# Sequence variation in a three-helix minibinder against a DUF4385 family protein

The target was a DUF4385 family protein, a member of a family named for its domain of unknown function. The binder was a minibinder of 65 residues that folds into three helices.

Target sequence: MGDRSTDTDDGPEYGIDFRANPAEYDIGRGEEGVFKIEPYKSELLPLWSYKDEAAAAASAEAIYDQYEQYRANDEFPGMDMARKYLQMGYTRAMRYAKYPGGQKYDEDGTERDPEQWADPDKREAALVFESYWERVREDDVYQQAKERHRERTAEP

Starting binder sequence: QDFFDFFRLFANPRDFLEFIFRQMEHDMKVLARNGGNPREREALMDFYQDMLQDYRDYLRYLRRR

This is the structural model for those sequences.
């Protein structure tokens, strides 16, 4: 049995093991960094759901448990990927809470008016993800690991 | 904008769709090798469905630009 859950022959775009090569991890903004960051993507993304409040609570808790494991092992790319998935849960659930079907723009490209809680269950899901996302951001260990990572990867 | 900065990296919708299909195929292979349960499979499907919906919103947004 292989040690790595991401050992597939999918070509060069999945050729980096970020657990073994943390310096290759680039801290990005928002959700754009959630692709290709293995093994952390495959460990975290299947846990991610914002379908309703109960699913979001289970999802956010599972992702935070993974964060704690990464934290204990000083795996900053994993810690940051978990933070990104928590943030994404908030952002996705909030969009559906505000816009019917989650669609912000009509077919003409005009921004729809947000409804006051078009989907209240999605609003509650967003609040769950927000609380866990805040817990990571307020964690001194996360902030110190982030600072060390920036110093390790900074250009001269 | 959720993914709009990311979507701007692709020259056209075909390039974006090819990228997304490669990611989805990779994730489904890894999940299958790891014995993923139905909830995990649904989570992956939902993530990619949401991404495609975001991309449609991005294309609508561009119509006014």
């Amino acid at each position: 049995m292989g040690d790595r859950s991401t050992d597939t022959d999918d070509g060069p775009e999945y050729g980096i093991d970020f657990r073994a090569n943390p310096a290759e991890y680039d801290i990005g903004r928002g959700e754009e960094g959630v692709f290709k960051i293995e093994p952390y993507k495959s460990e975290l993304l299947p846990l991610w759901s914002y379908k309703d409040e109960a699913a979001a609570a289970a999802s956010a808790e599972a992702i935070y448990d993974q964060y704690e494991q990464y934290r204990a092992n000083d795996e900053f790319p994993g810690m940051d990927m978990a933070r990104k998935y928590l943030q994404m849960g908030y952002t996705r659930a909030m969009r559906y809470a505000k816009y019917p079907g989650g669609q912000k723009y009509d077919e003409d490209g005009t921004e729809r008016d947000p409804e006051q809680w078009a989907d209240p269950d999605k609003r509650e899901a967003a609040l769950v993800f927000e609380s866990y996302w805040e817990r990571v951001r307020e964690d001194d260990v996360y902030q110190q690991a982030k600072e060390r990572h920036r110093e390790r990867t900074a250009e001269p | 904008q959720d993914f709009f900065d990311f979507f701007r990296l692709f020259a056209n919708p075909r390039d974006f769709l090819e990228f997304i299909f490669r990611q989805m195929e990779h994730d489904m292979k890894v999940l299958a090798r790891n014995g993923g349960n139905p909830r995990e499979r649904e989570a992956l499907m939902d993530f990619y469905q949401d991404m495609l919906q975001d991309y449609r919103d991005y294309l609508r947004y561009l119509r006014r630009r």

No laboratory measurement of affinity lies behind what follows: the structures and the binding outcomes alike were computed.

The site on the target combined several surfaces. One helical stretch offered Glu31, Glu32, Val34, Phe35 and Lys36, and a nearby one offered Leu45 and Pro46. Another helix presented Lys84, Met88, Arg92 and Arg95. Around these lay an acidic segment containing Asp10 and Glu13, and a loop running from Gly102 to Gly109. Each variant below was compared with the baseline, meaning the best design up to that point, and a substitution was kept only where the text says so.

## 1. p.Phe47Leu/p.Arg60Ile

This variant changed two positions on the binder's third helix, and it was predicted to diminish binding severely. In the baseline, binder Phe47 packed against target Phe35, Leu45, Trp48 and Met88; Leu47 kept only Phe35 and Trp48. Arg60 had hydrogen-bonded to target Gln103 and to the backbone of Tyr105, whereas Ile60 made no steady contact. A smaller side chain at one position and an uncharged one at the other probably both cost something, but the pair could not be separated. The baseline stayed unchanged.

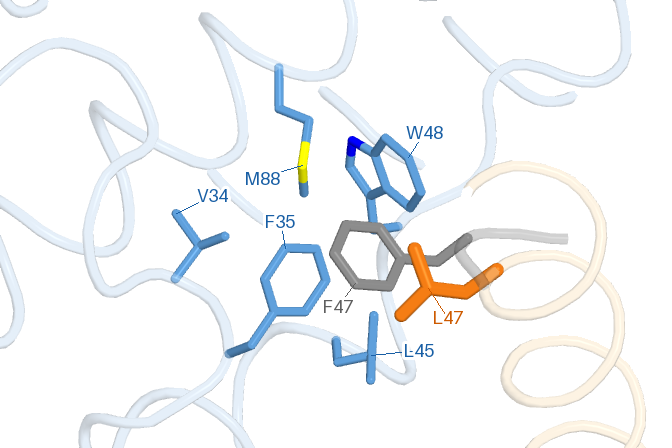
Close-up of p.Phe47Leu, with the old side chain in gray, the new one in orange, and target residues Val34, Phe35, Leu45, Trp48 and Met88 in blue. Here and below, any dashes link polar atoms that lie close in one sampled model; only those that persist from model to model count as bonds in the text.

## 2. p.Gln23Glu/p.His26Tyr

Both substitutions lay on the second helix, and together they were predicted to diminish binding. Glu23 kept the contacts of Gln23 with target Tyr14 and Phe35 and added a salt bridge to Lys41. Tyr26 still hydrogen-bonded to Glu38 but lost the hydrogen bonds of His26 to Thr8 and Asp10. The loss of polar contacts at position 26 may have outweighed the new salt bridge, though the two effects were not isolated. Neither substitution was kept.

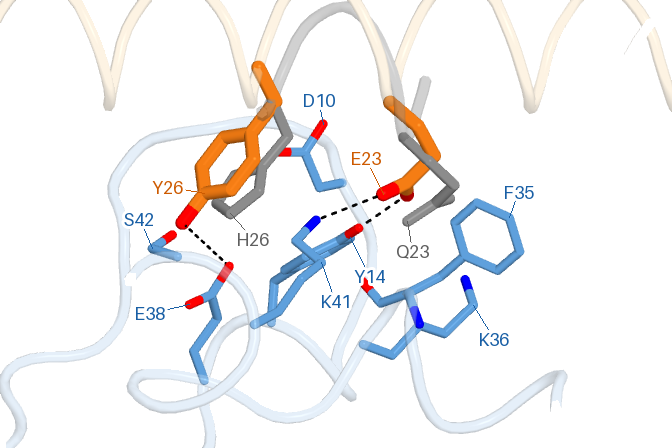
Close-up of p.His26Tyr and p.Gln23Glu beside target residues Asp10, Tyr14, Phe35, Lys36, Glu38, Lys41 and Ser42.

## 3. p.His26Arg/p.Glu42Gln

With position 26 on the second helix and position 42 on the third both altered, predicted binding was about level with the baseline. Arg26 exchanged the hydrogen bonds of His26 for salt bridges to target Asp10 and Glu38, although it also came near the like-charged Lys41. Gln42 lost the salt bridge that Glu42 had formed with target Lys51. A positive charge plausibly suited the acidic surroundings of position 26. The baseline was retained.

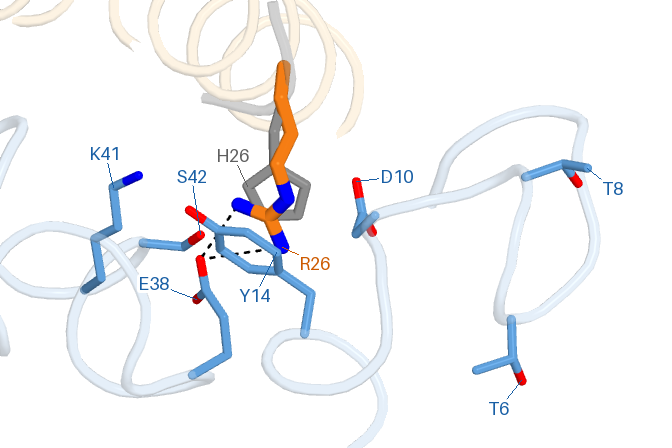
Close-up of p.His26Arg beside target residues Thr6, Thr8, Asp10, Tyr14, Glu38, Lys41 and Ser42.

## 4. p.Gln23Trp/p.His26Lys

This pair on the second helix was predicted to diminish binding by a large margin. Gln23 had hydrogen-bonded to target Tyr14 and packed on it and on Phe35; Trp23 packed on Phe35 and Lys36 instead. Lys26 formed a salt bridge with Asp10 but lost the contacts of His26 with Thr8, Tyr14 and Glu38. The bulky, largely nonpolar tryptophan may have replaced polar contacts poorly, but the shares of the two substitutions remained unknown. Both were dropped.

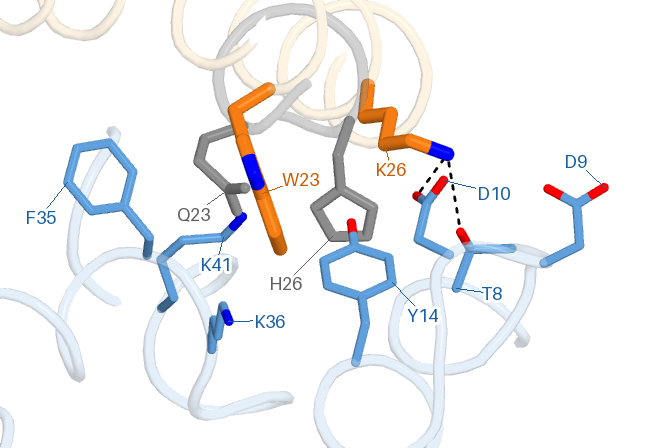
Close-up of p.Gln23Trp and p.His26Lys beside target residues Thr8, Asp9, Asp10, Tyr14, Phe35, Lys36 and Lys41.

## 5. p.Phe47Ala

As a single substitution on the third helix, p.Phe47Ala was predicted to diminish binding greatly. The baseline's Phe47 filled a hydrophobic area formed by target Phe35, Leu45, Trp48 and Met88. With alanine, the model no longer placed the binder confidently, so no replacement contacts could be read. The likely reason is size: alanine is too small to cover the surface that the aromatic ring had covered. Phe47 stayed in the baseline.

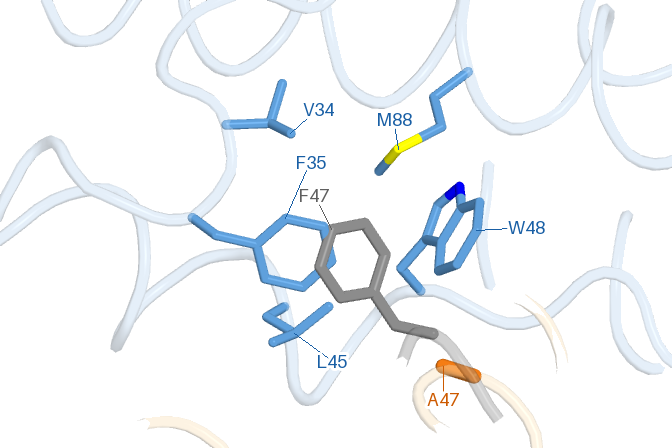
Close-up of p.Phe47Ala beside target residues Val34, Phe35, Leu45, Trp48 and Met88.

## 6. p.Phe6Tyr

On the first helix, this substitution left predicted binding essentially unchanged. Tyr6 packed on target Glu32 and Phe35, just as Phe6 had. Elsewhere, the binder's Gln1 lost its hydrogen bond to Tyr105, and His26 lost its contacts with Asp10. The preserved aromatic ring probably accounts for the similar result. The baseline kept Phe6.

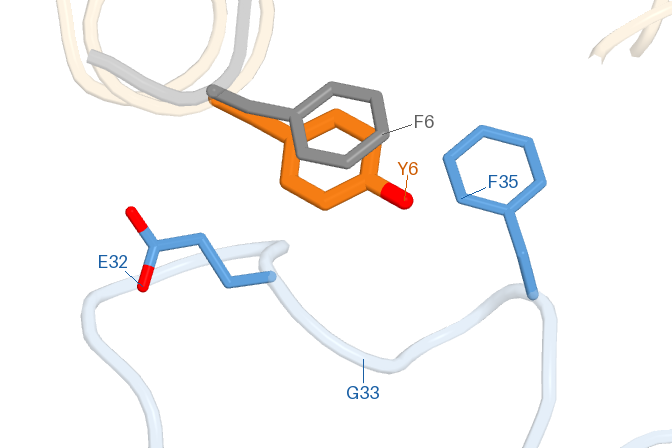
Close-up of p.Phe6Tyr beside target residues Glu32, Gly33 and Phe35.

## 7. p.Asp57Asn

Removing the negative charge at this third-helix position was predicted to make little difference to binding. Asp57 had formed a salt bridge with target Arg95, packed along Gln103, Lys104 and Tyr105, and hydrogen-bonded to the backbone of Lys104. Asn57 formed only a hydrogen bond to the backbone of Gly102. Such losses might have been expected to lower the predicted binding, so the contacts do not explain the result. Asp57 remained.

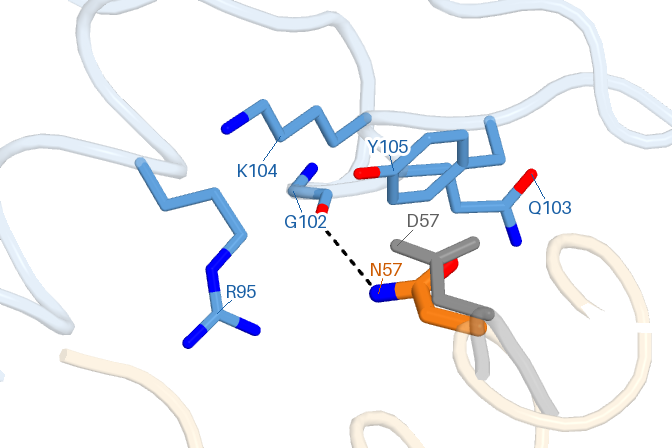
Close-up of p.Asp57Asn beside target residues Arg95, Gly102, Gln103, Lys104 and Tyr105.

## 8. p.Phe6Val

A smaller side chain at position 6 also gave predicted binding on a par with the baseline. Val6 packed on target Glu31 and Glu32 and no longer reached Phe35. At the same time, binder Asp50 gained a salt bridge with Arg92, while Lys29 lost the one it had with Asp10. Together with p.Phe6Tyr, this suggests that an uncharged side chain sufficed here and that a full aromatic ring was not essential. Phe6 was retained.

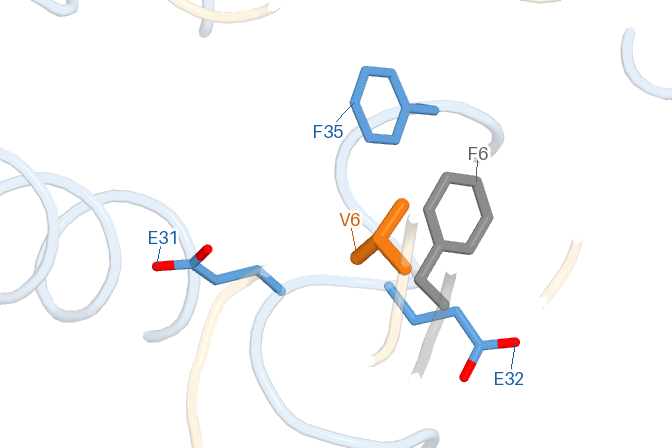
Close-up of p.Phe6Val beside target residues Glu31, Glu32 and Phe35.

## 9. p.Tyr61Phe

The loss of one hydroxyl group near the end of the third helix brought no real change in predicted binding. Phe61 packed on target Tyr105, as Tyr61 had. Binder Phe3 and Phe6 gained packing on Val34 and Glu31, respectively, while Gln1 lost its hydrogen bond to Tyr105. The ring, rather than the hydroxyl, was probably what mattered at position 61. The baseline was not altered.

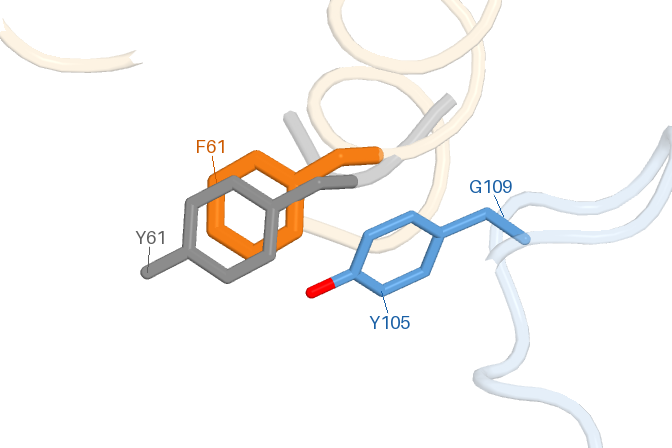
Close-up of p.Tyr61Phe beside target residues Tyr105 and Gly109.

## 10. p.Glu42Trp

This exchange of a charged side chain for a large aromatic one, on the third helix, was predicted to leave binding about the same. Glu42 had formed a salt bridge with target Lys51, and Trp42 made no steady contact at all. As p.Glu42Gln had also been tolerated, in company with p.His26Arg, that salt bridge probably contributed little. Glu42 stayed.

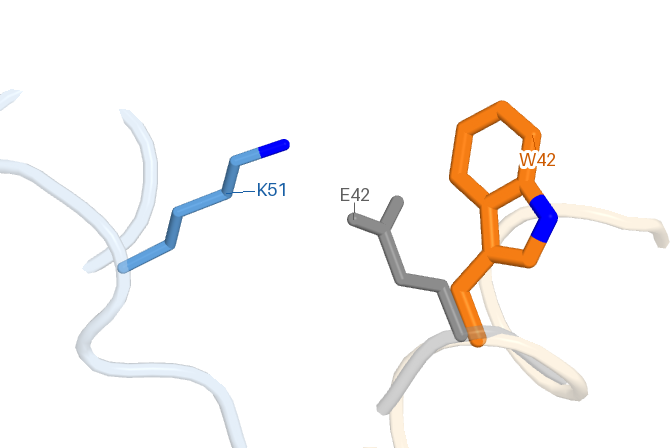
Close-up of p.Glu42Trp beside target residue Lys51.

## 11. p.Gln1Met

At the binder's first residue, in the loop before helix 1, this substitution was predicted to boost binding. Gln1 had hydrogen-bonded to target Tyr105, a contact that had also vanished in several variants of unchanged predicted strength. Met1 instead packed on Lys84, and its backbone hydrogen-bonded to Thr91. Binder Asp50 also gained a salt bridge with Arg92. A flexible, nonpolar side chain probably suited this helical surface better than glutamine. p.Gln1Met was carried forward into the new baseline.

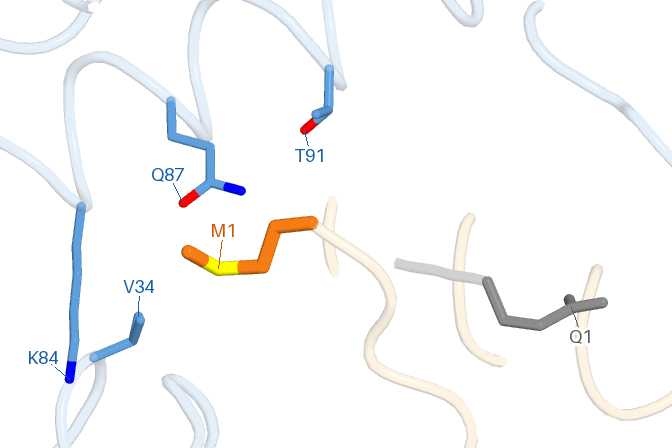
Close-up of p.Gln1Met, with the old binder laid onto the new pose, beside target residues Val34, Lys84, Gln87 and Thr91.

## 12. p.Arg60His

Tested alone against the new baseline, this third-helix substitution was predicted to diminish binding. Arg60 had hydrogen-bonded to target Gln103 and to the backbone of Tyr105, and had packed on Tyr105 and Asp106. His60 merely grazed Gly109. The shorter side chain probably could not replace arginine's reach and charge beside this partly acidic loop. Arg60 was kept.

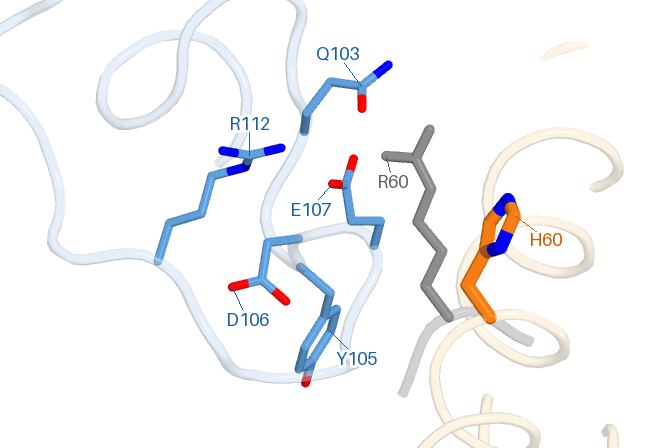
Close-up of p.Arg60His beside target residues Gln103, Tyr105, Asp106, Glu107 and Arg112.

## 13. p.Asp5Gln/p.Arg60Gly

One substitution on the first helix and one on the third were together predicted to diminish binding. Asp5 had formed a salt bridge with target Arg29, while Gln5 found no steady partner. Gly60, having no side chain, lost the contacts of Arg60 with Gln103, Tyr105 and Asp106. Either loss could have contributed, and the variant did not divide the effect between them. The baseline kept both original residues.

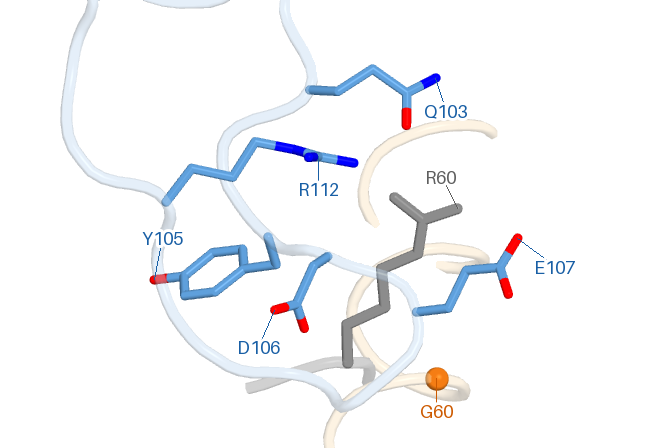
Close-up of p.Arg60Gly beside target residues Gln103, Tyr105, Asp106, Glu107 and Arg112.

## 14. p.Phe3Tyr

In the loop before the first helix, this single added hydroxyl was predicted to diminish binding. Phe3 had packed on target Glu31, whereas Tyr3 packed on Arg92. The salt bridge between binder Asp57 and target Arg95 was also lost. The extra polarity may have disfavored the original placement of the ring. Phe3 remained in the baseline.

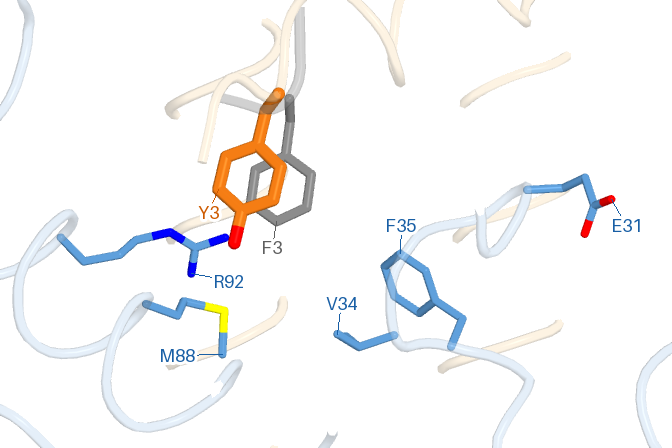
Close-up of p.Phe3Tyr beside target residues Glu31, Val34, Phe35, Met88 and Arg92.

## 15. p.Phe6Lys

The third replacement tried at position 6 was predicted to diminish binding strongly. Lys6 formed a salt bridge with target Glu31 and packed on Val34 and Phe35, yet binder Gln23 and Tyr48 both lost their packing on Phe35. A charged group was probably poorly suited to this partly hydrophobic area, unlike the uncharged tyrosine and valine. Phe6 was retained.

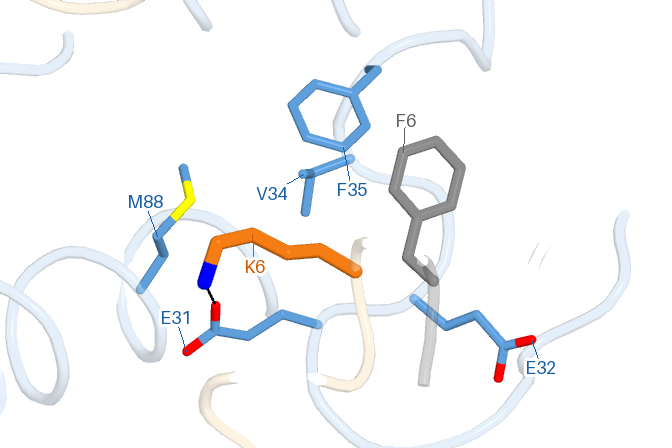
Close-up of p.Phe6Lys, with the old binder laid onto the new pose, beside target residues Glu31, Glu32, Val34, Phe35 and Met88.

## 16. p.Asn34Arg/p.Ala43Asn

This variant joined a substitution at the end of the second helix to one early in the third, and it was predicted to boost binding. Asn34 had made no steady contact; Arg34 hydrogen-bonded to the backbone of target Ser42 and packed on Glu43. Ala43 had packed on Pro46, whereas Asn43 hydrogen-bonded to that residue's backbone and packed on Trp48. The new polar contacts offer a plausible reason, without showing which substitution mattered more. Both were carried forward.

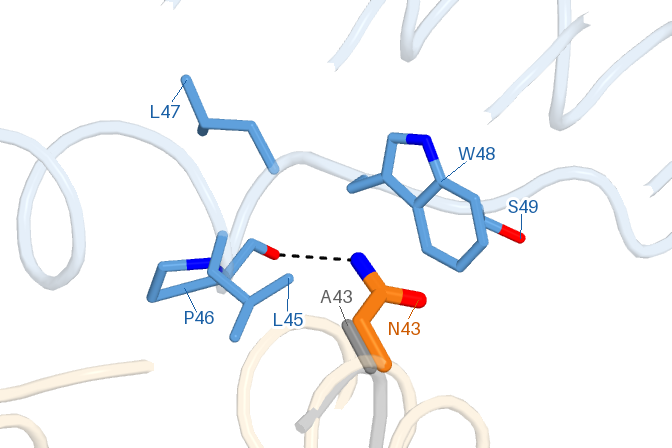
Close-up of p.Ala43Asn beside target residues Leu45, Pro46, Leu47, Trp48 and Ser49.

## 17. p.Arg64Gly

Stripping the side chain from the penultimate residue was predicted to boost binding. Arg64 had packed on target Gly109, and Gly64 only brushed Asp108 and Gly109. Nearby, binder Arg60 exchanged its hydrogen bond to Gln103 for packing and was no longer close to the like-charged Arg112. These small shifts do not clearly explain the gain. p.Arg64Gly joined the baseline.

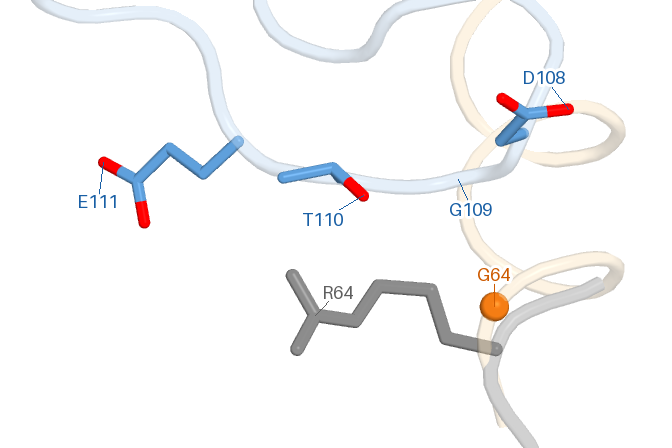
Close-up of p.Arg64Gly beside target residues Asp108, Gly109, Thr110 and Glu111.

## 18. p.Phe4Thr/p.Gly64Arg

Here a first-helix substitution accompanied the return of arginine at position 64, and the pair was predicted to diminish binding. Phe4 had packed on target Tyr105, but Thr4 made no steady contact. Arg64 hydrogen-bonded to the backbone of Gly109 and packed on Gly109 and Thr110. Losing an aromatic ring beside Tyr105 probably hurt, though the contribution of Arg64 could not be excluded. Neither substitution was kept.

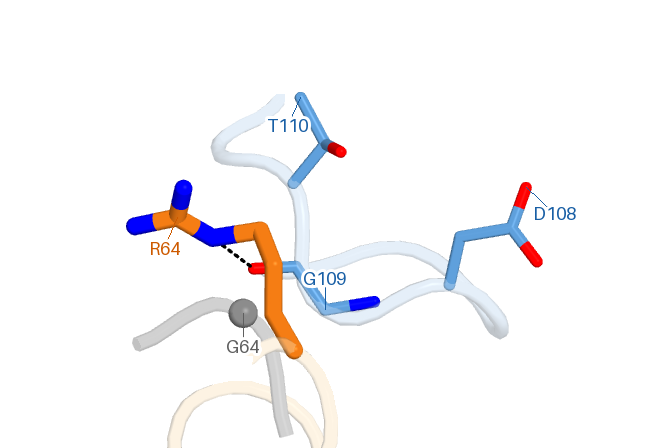
Close-up of p.Gly64Arg beside target residues Asp108, Gly109 and Thr110.

## The final design

The best design overall was therefore the baseline established by p.Arg64Gly. It carried p.Gln1Met, p.Asn34Arg, p.Ala43Asn and p.Arg64Gly, and was predicted to bind far more strongly than the starting design.

Final binder sequence: MDFFDFFRLFANPRDFLEFIFRQMEHDMKVLARRGGNPRERENLMDFYQDMLQDYRDYLRYLRGR

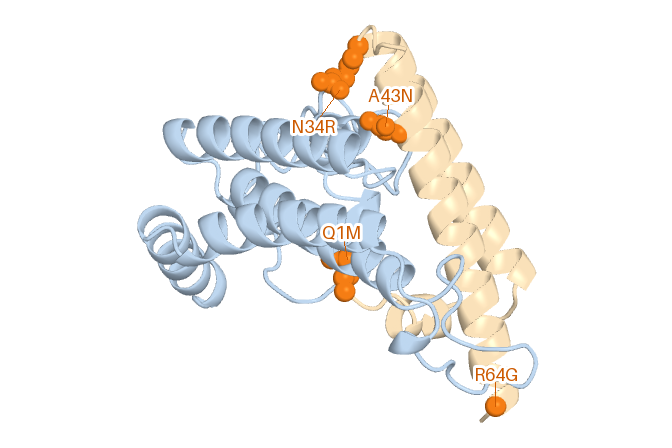
The whole final complex, with the target in pale blue, the binder in pale orange, and the side chains that differ from the start shown as orange spheres.

## What this target wants from a binder

The predictions favored a hydrophobic center around target Phe35, with Phe47 of the binder as its clearest requirement: alanine alone was severely unfavorable, and leucine fared badly in a paired variant. Position 6 tolerated phenylalanine, tyrosine or valine, but not lysine. Position 3 favored phenylalanine over tyrosine, and position 1 favored methionine over glutamine.

Toward the target's 102–109 loop, the predictions favored a long, positively charged arginine at position 60; histidine alone was worse, and isoleucine and glycine fared poorly in pairs. An aromatic ring at position 61 sufficed with or without its hydroxyl. One at position 4 also appeared useful, though that evidence came from a pair. Glycine was favored at position 64.

Near the acidic segment, histidine or arginine at position 26 appeared suitable, while the evidence against tyrosine and lysine was confounded by changes at position 23. Arg34 and Asn43 were favored only as a pair. Not every charged contact deserved protection: the salt bridges of Glu42 and Asp57 could be lost with little predicted cost. The main things to avoid were shrinking Phe47, placing a lysine at position 6, and shortening Arg60.